Student: The target is a bacterial 2-iminobutanoate/2-iminopropanoate deaminase: MKKVFGKAAVPLSMAVRAGDYVYVSGQVPVVDGKVVEGGIEAQTAAVLDHVTAVLETAGCTMSDVVKTFAILTSASDFEAFNKVYATYFPVEPPARTTVEAGLMAADIMVEIEAIAYKPIG

The starting nanobody, numbered sequentially along its chain, is: EVQLVESGGGLVQPGRSLTLSCAASGFSVSIAEMGWYRQAPGKQRELVAAILFGLISYADSVKGRFTISRDNAKNSIYLQMNSLRPEDTALYYCAKSKSDLIFPPFEEDNLYWGQGTQVTVSS

Tutor: Every structure here is predicted, and each verdict on binding is computed from those models rather than measured.

Student: The first substitution is I31V, in CDR1, where the binder's Ile31 lies against target loop residues Val30, Gly33, Lys34 and Val35. What happens?

Tutor: Predicted binding is improved, and this variant becomes the reference. Val31 keeps only the contact with target Val30, and the binder's Pro105 leaves target Gly6. A shorter nonpolar side chain may fit more comfortably, though the contacts alone do not explain the gain.

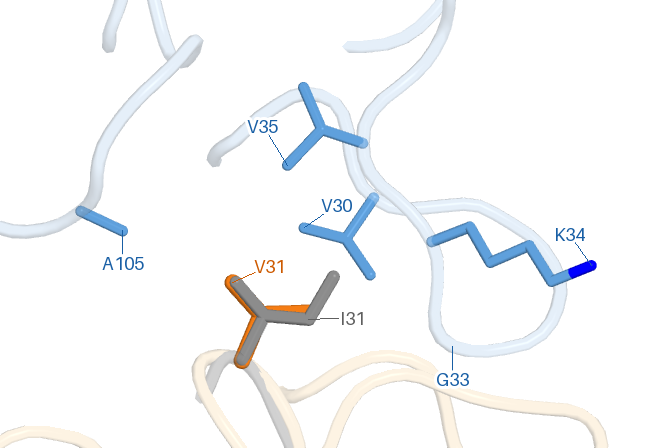
I31V is shown with the old side chain gray, the new one orange, and target Val30, Gly33, Lys34, Val35 and Ala105 blue. Throughout, dashed lines are the polar contacts of just the one model drawn; the discussion ignores those that don't recur across predictions.

Student: What about V31E, which replaces that valine beside target Val30 with glutamate?

Tutor: It is predicted to diminish binding sharply, so Val31 stays. The binder cannot be placed reliably on the target, leaving no new contacts to interpret. A charge is probably costly against this nonpolar neighbor.

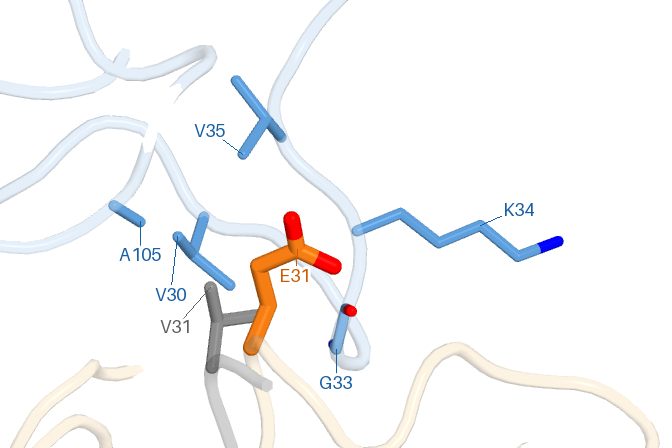
V31E is shown with target Val30, Gly33, Lys34 and Val35.

Student: In CDR3, Asp100 touches target Val30 and Val31 and hydrogen-bonds to the backbone of Asp32 and Gly33, close to Asp32's negative charge. How does D100Y fare?

Tutor: Predicted binding is reduced. Tyr100 rests against target Val28, Val30 and His50, and the binder's Val31 reaches target Gly33, but the hydrogen bonds from position 100 disappear. They seem to be worth more than relief from the charge repulsion, and Asp100 is kept.

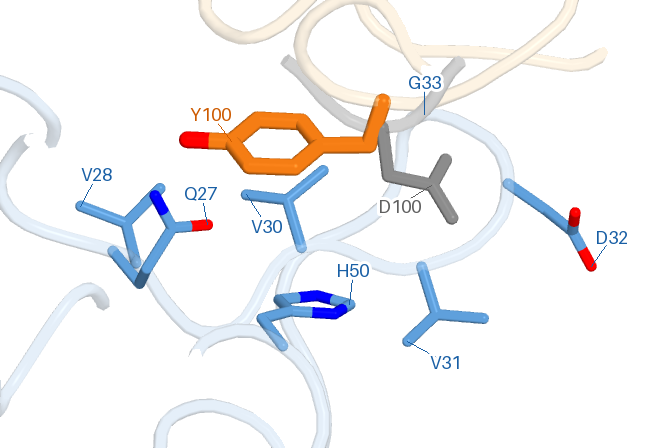
D100Y appears among target Val28, Val30, Val31, Asp32, Gly33 and His50.

Student: Glu33 in CDR1 hydrogen-bonds to the backbone of target Ala9. What does E33R do?

Tutor: Predicted binding is greatly reduced, and Glu33 remains. No trustworthy bound arrangement emerges with arginine. Glutamate can accept a hydrogen bond from a backbone NH, whereas arginine is a longer, positively charged donor, so it presumably cannot fill the same role.

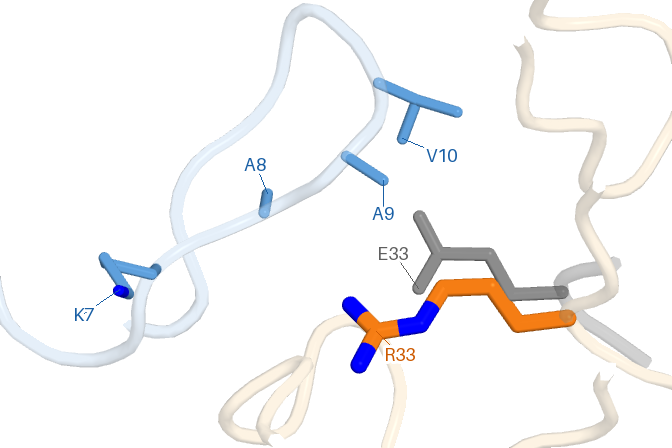
E33R is drawn with target Lys7, Ala8, Ala9 and Val10.

Student: And F27S, at the CDR1 phenylalanine that rests on target Gly33?

Tutor: This substitution is predicted to diminish binding. Ser27 hydrogen-bonds to the backbone of Gly33. Elsewhere, the binder's Glu33 bonds to the backbone of target Val10, and its Phe103 meets target Leu12 and Ser13. These additions apparently cannot replace a broad ring covering a glycine, so the reference keeps Phe27.

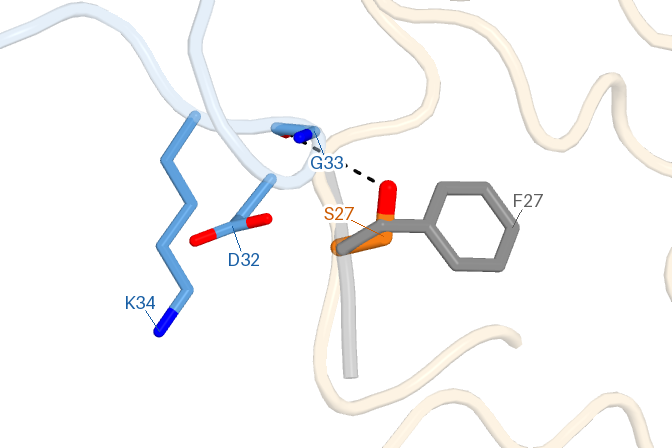
F27S is shown beside target Asp32, Gly33 and Lys34.

Student: In the reference, Phe103 of CDR3 only grazes target Gly6 and Met14. What follows from F103G?

Tutor: It is predicted to boost binding greatly, making this the new reference. Gly103 forms backbone-to-backbone hydrogen bonds with target Lys7 and Ala8. The binder's Leu101 also reaches Ala53 and Val54 on a target helix, and its Ile102 gains a backbone hydrogen bond to target Gln27. Removing a bulky ring that contributes little probably lets CDR3 settle closer.

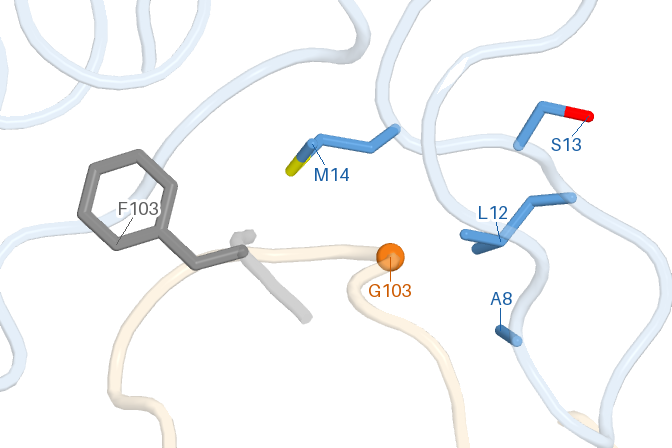
F103G is shown with target Ala8, Leu12, Ser13 and Met14, the old binder overlaid on the new pose.

Student: With Gly103 bonded to the backbone of target Lys7 and Ala8, what is the effect of G103V?

Tutor: Predicted binding is reduced, so glycine stays. Val103 touches target Ala8 and Leu12 but lacks those bonds. The binder also loses packing from Glu33, Ile102 and Pro104 to target Ala8, Leu12 and Met14, respectively. The branched side chain likely nudges the loop out of place.

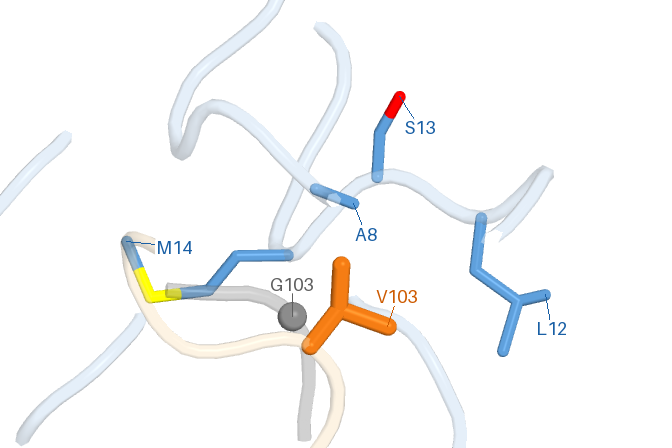
G103V appears with target Ala8, Leu12, Ser13 and Met14.

Student: The binder's neighboring Pro104 sits against Met14, on a target strand. How does P104G compare?

Tutor: Predicted binding is improved, and Gly104 joins the reference. It only brushes target Lys7, Ala8 and Met14. The binder's Phe106 gains contact with target Ala8, while Gly103 loses its hydrogen bond to that residue and Pro105 leaves target Gly6. Releasing proline's constraint may let the loop relax, but these mixed contact changes offer no clear explanation.

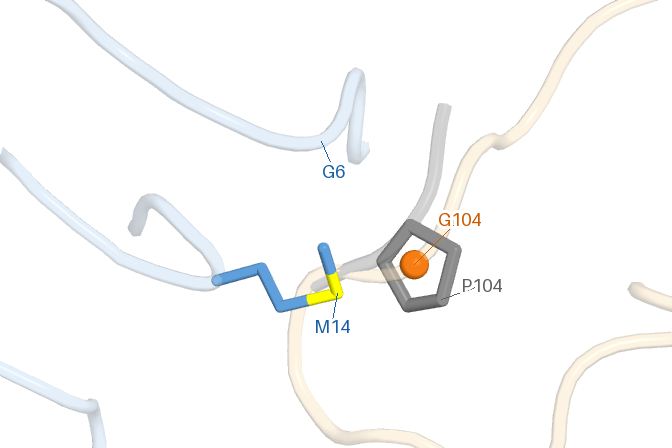
P104G is drawn with target Gly6 and Met14.

Student: The binder's Gly103 now lightly skims target Phe5 through Ala8 and Leu12 through Met14. What does adding a methyl group with G103A do?

Tutor: Even that is predicted to diminish binding, and it is not carried forward. Ala103 contacts target Leu12, Ser13 and Met14, and framework Leu47 meets target Ala9. However, the binder's Glu33 loses the hydrogen bond it makes to target Val10 in the reference, and Ile102 comes off target Leu12. Local packing seems to come at the expense of other contacts.

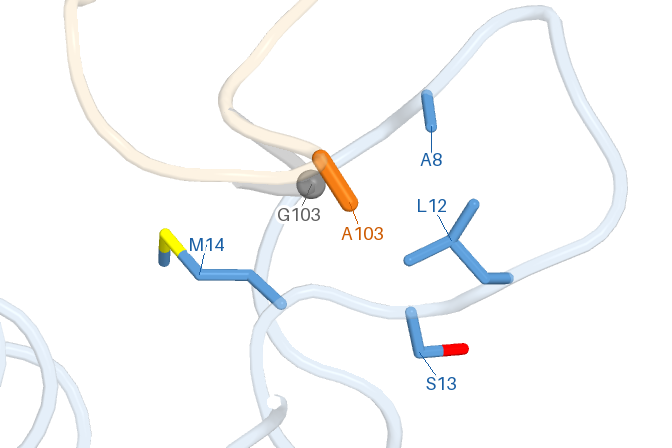
G103A is shown alongside target Ala8, Leu12, Ser13 and Met14.

Student: In CDR2, Leu55 covers target Val10, Pro11 and Leu12. What about L55N?

Tutor: Predicted binding is essentially unchanged, and the reference retains leucine. Asn55 holds only the Val10 contact, while the binder's Leu47 picks up target Ala9. Either leucine's wider coverage matters little or the new contact offsets its loss.

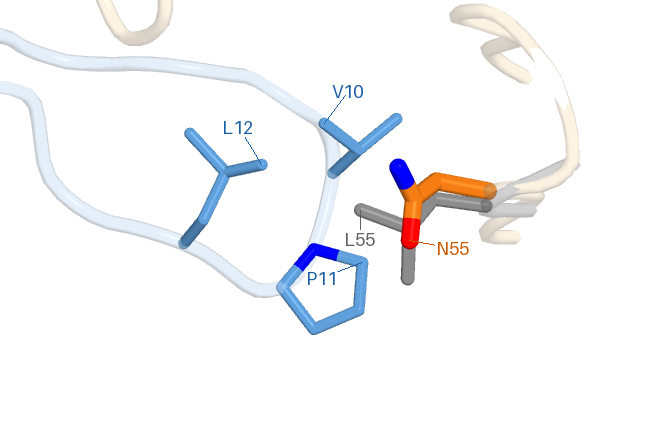
L55N appears beside target Val10, Pro11 and Leu12.

Student: Back in CDR1, Val31 touches target Val30. How does V31Q turn out?

Tutor: With glutamine, predicted binding is reduced. Gln31 still touches Val30 and adds a hydrogen bond to the backbone of target Val35, but the binder's Phe53 loses target Ile108. Taken with isoleucine and glutamate, this suggests that the site suits a compact nonpolar residue. Valine stays.

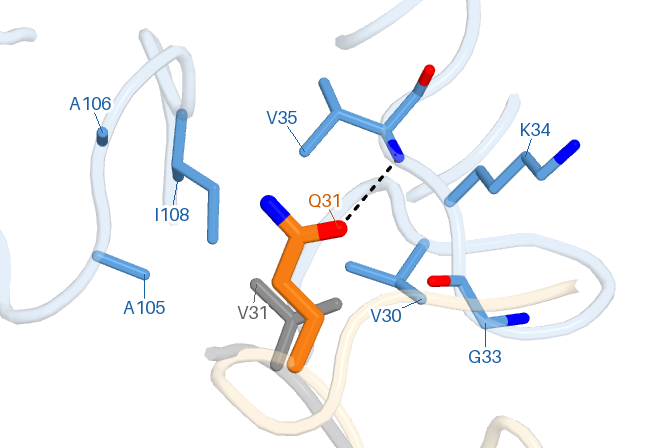
V31Q is shown with target residues including Val30, Gly33, Val35 and Ile108.

Student: The binder's Gly104 makes only glancing contact with target Lys7, Ala8 and Met14. What happens with G104L?

Tutor: Leucine is predicted to diminish binding severely, so Gly104 is retained. Leu104 lies against Met14, and the binder's Pro105 regains target Gly6. Yet its Glu33 and Phe106 both lose target Ala8, and Glu33 loses its bond to target Val10. Proline and leucine both reach Met14 and both trail glycine, so flexibility or lack of bulk probably matters more than that contact.

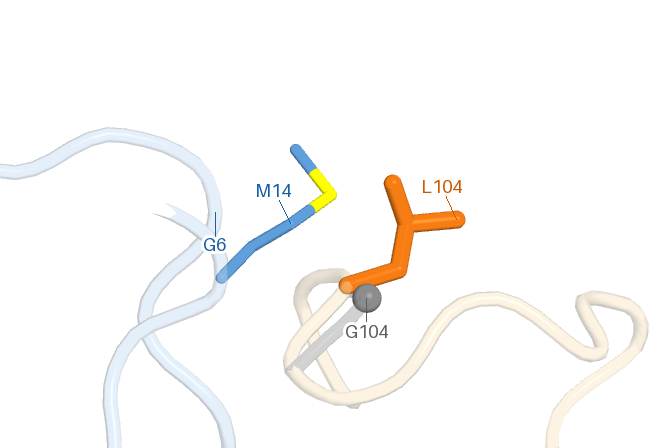
G104L is drawn beside target Gly6 and Met14.

Student: G103N puts an amide where the binder's glycine skims the target around Ala8 and Leu12. What is the result?

Tutor: Predicted binding is much reduced, and the reference stands. Asn103 presses against both residues and hydrogen-bonds to Leu12's backbone, while framework Leu47 gains target Ala9. The binder's Glu33 loses its Ala8 contact and Val10 bond, and Ile102 loses Leu12. Making room for the amide appears to disturb more than the new bond repays.

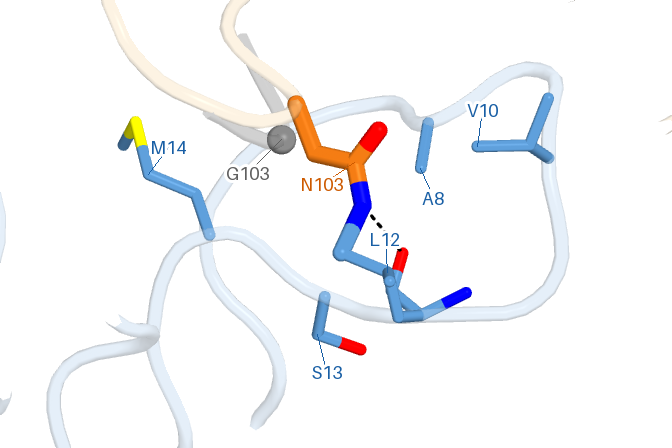
G103N appears among target Ala8, Val10, Leu12, Ser13 and Met14.

Student: And G103S, placing a smaller polar group at that same lightly touching glycine?

Tutor: Serine is predicted to diminish binding, though less than asparagine does. It contacts target Ala8, Leu12, Ser13 and Met14 and bonds to Leu12's backbone, and the binder's Leu47 again meets target Ala9. Once more, the binder's Glu33 loses its hold on target Ala8 and Val10, which may outweigh the additions. Glycine is kept.

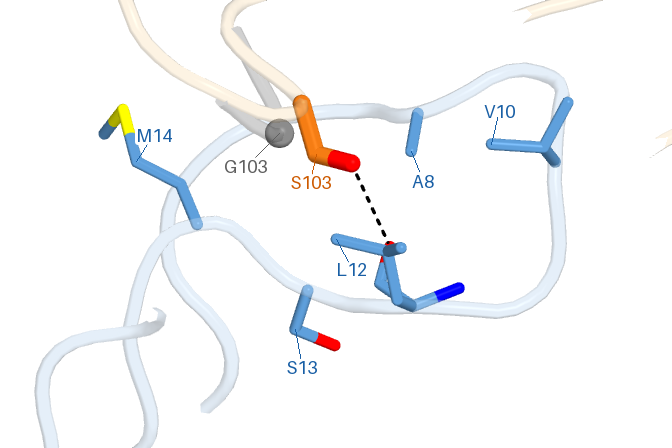
G103S is shown with target Ala8, Val10, Leu12, Ser13 and Met14.

Student: G103F restores the starting residue, now next to Gly104, in place of the glycine that brushes both target stretches. How does it do?

Tutor: Predicted binding is sharply reduced, leaving the reference as it is. Phe103 settles only against target Met14. The binder's Glu33 loses its bond to target Val10, and Leu55 loses target Pro11. The ring seems to obstruct the fit even with a flexible neighbor.

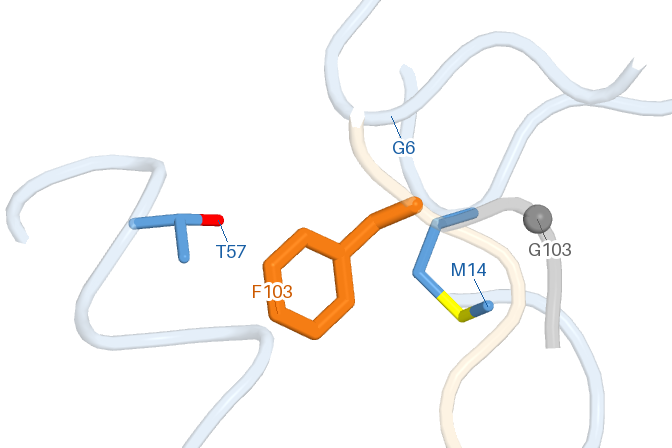
G103F is shown with target Gly6, Met14 and Thr57, the old binder superimposed on the new pose.

Student: What does G103D do to that glycine's light contact around target Ala8 and Leu12?

Tutor: It is predicted to diminish binding greatly, so Gly103 remains. Asp103 lies against target Ala8, Leu12 and Ser13, while the binder loses Glu33's bond to target Val10 and Phe106's contact with Ala8. Crowding is a likely cause, perhaps compounded by partly burying a charge with no partner.

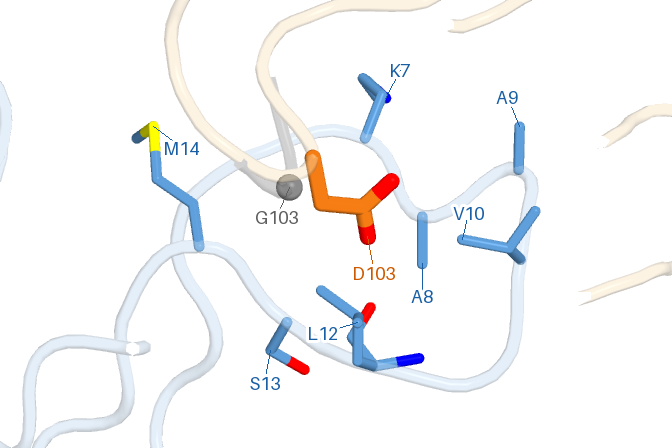
G103D is drawn with target Lys7 through Val10 and Leu12 through Met14.

Student: Ile56 in CDR2 scarcely reaches target Val10 and Pro11. What about I56T?

Tutor: Predicted binding is about the same, and isoleucine stays. Thr56 is just as marginal to those residues, which suggests that this side chain contributes little to the interface.

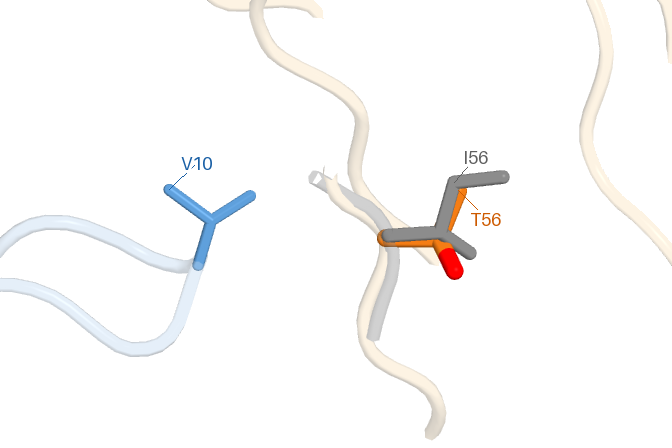
I56T appears with target Val10.

Student: Which design ranks highest overall?

Tutor: The variant carrying I31V, F103G and P104G, whose predicted binding is greatly improved over the start and whose interface is modelled with confidence. Its sequence is: EVQLVESGGGLVQPGRSLTLSCAASGFSVSVAEMGWYRQAPGKQRELVAAILFGLISYADSVKGRFTISRDNAKNSIYLQMNSLRPEDTALYYCAKSKSDLIGGPFEEDNLYWGQGTQVTVSS

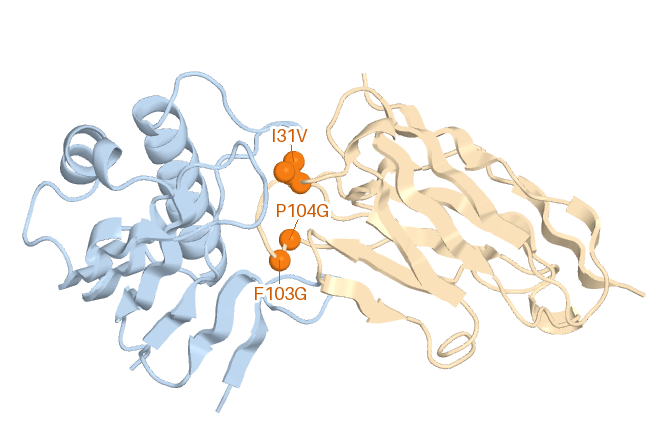
The whole final complex shows the target in pale blue and the binder in pale orange, with orange spheres marking the side chains that differ from the start.

Student: What does this target want from a binder?

Tutor: The predictions favor a binder that hydrogen-bonds to the backbone of the target's loops and surrounds those bonds with nonpolar packing. At one loop, the binder's Glu33 bonds to Ala9 and Val10, Ser57 to Ala9, and the backbone of Phe106 to Lys7. At another, the binder's Asp100 bonds to Asp32 and Gly33 and the backbone of Ser28 to Gly33, flanked by an aromatic ring at 27 and a compact valine at 31.

The model also places the binder's Leu101 against the target helix, Ile102 on target Leu12, Gln27 and Val28, Phe53 on target Met104 and Ile108, and Glu107 in a salt bridge with target Lys7, though no variant tests these positions. Binder positions 55 and 56 tolerate the polar replacements tried.

Above all, the predictions favor glycine at binder positions 103 and 104, apparently so that CDR3 can lie close to the target. They disfavor every side chain tried there, long polar or charged residues at 31, arginine at 33, serine at 27 and tyrosine at 100. An added contact or hydrogen bond is not expected to help when it unsettles the interactions around it.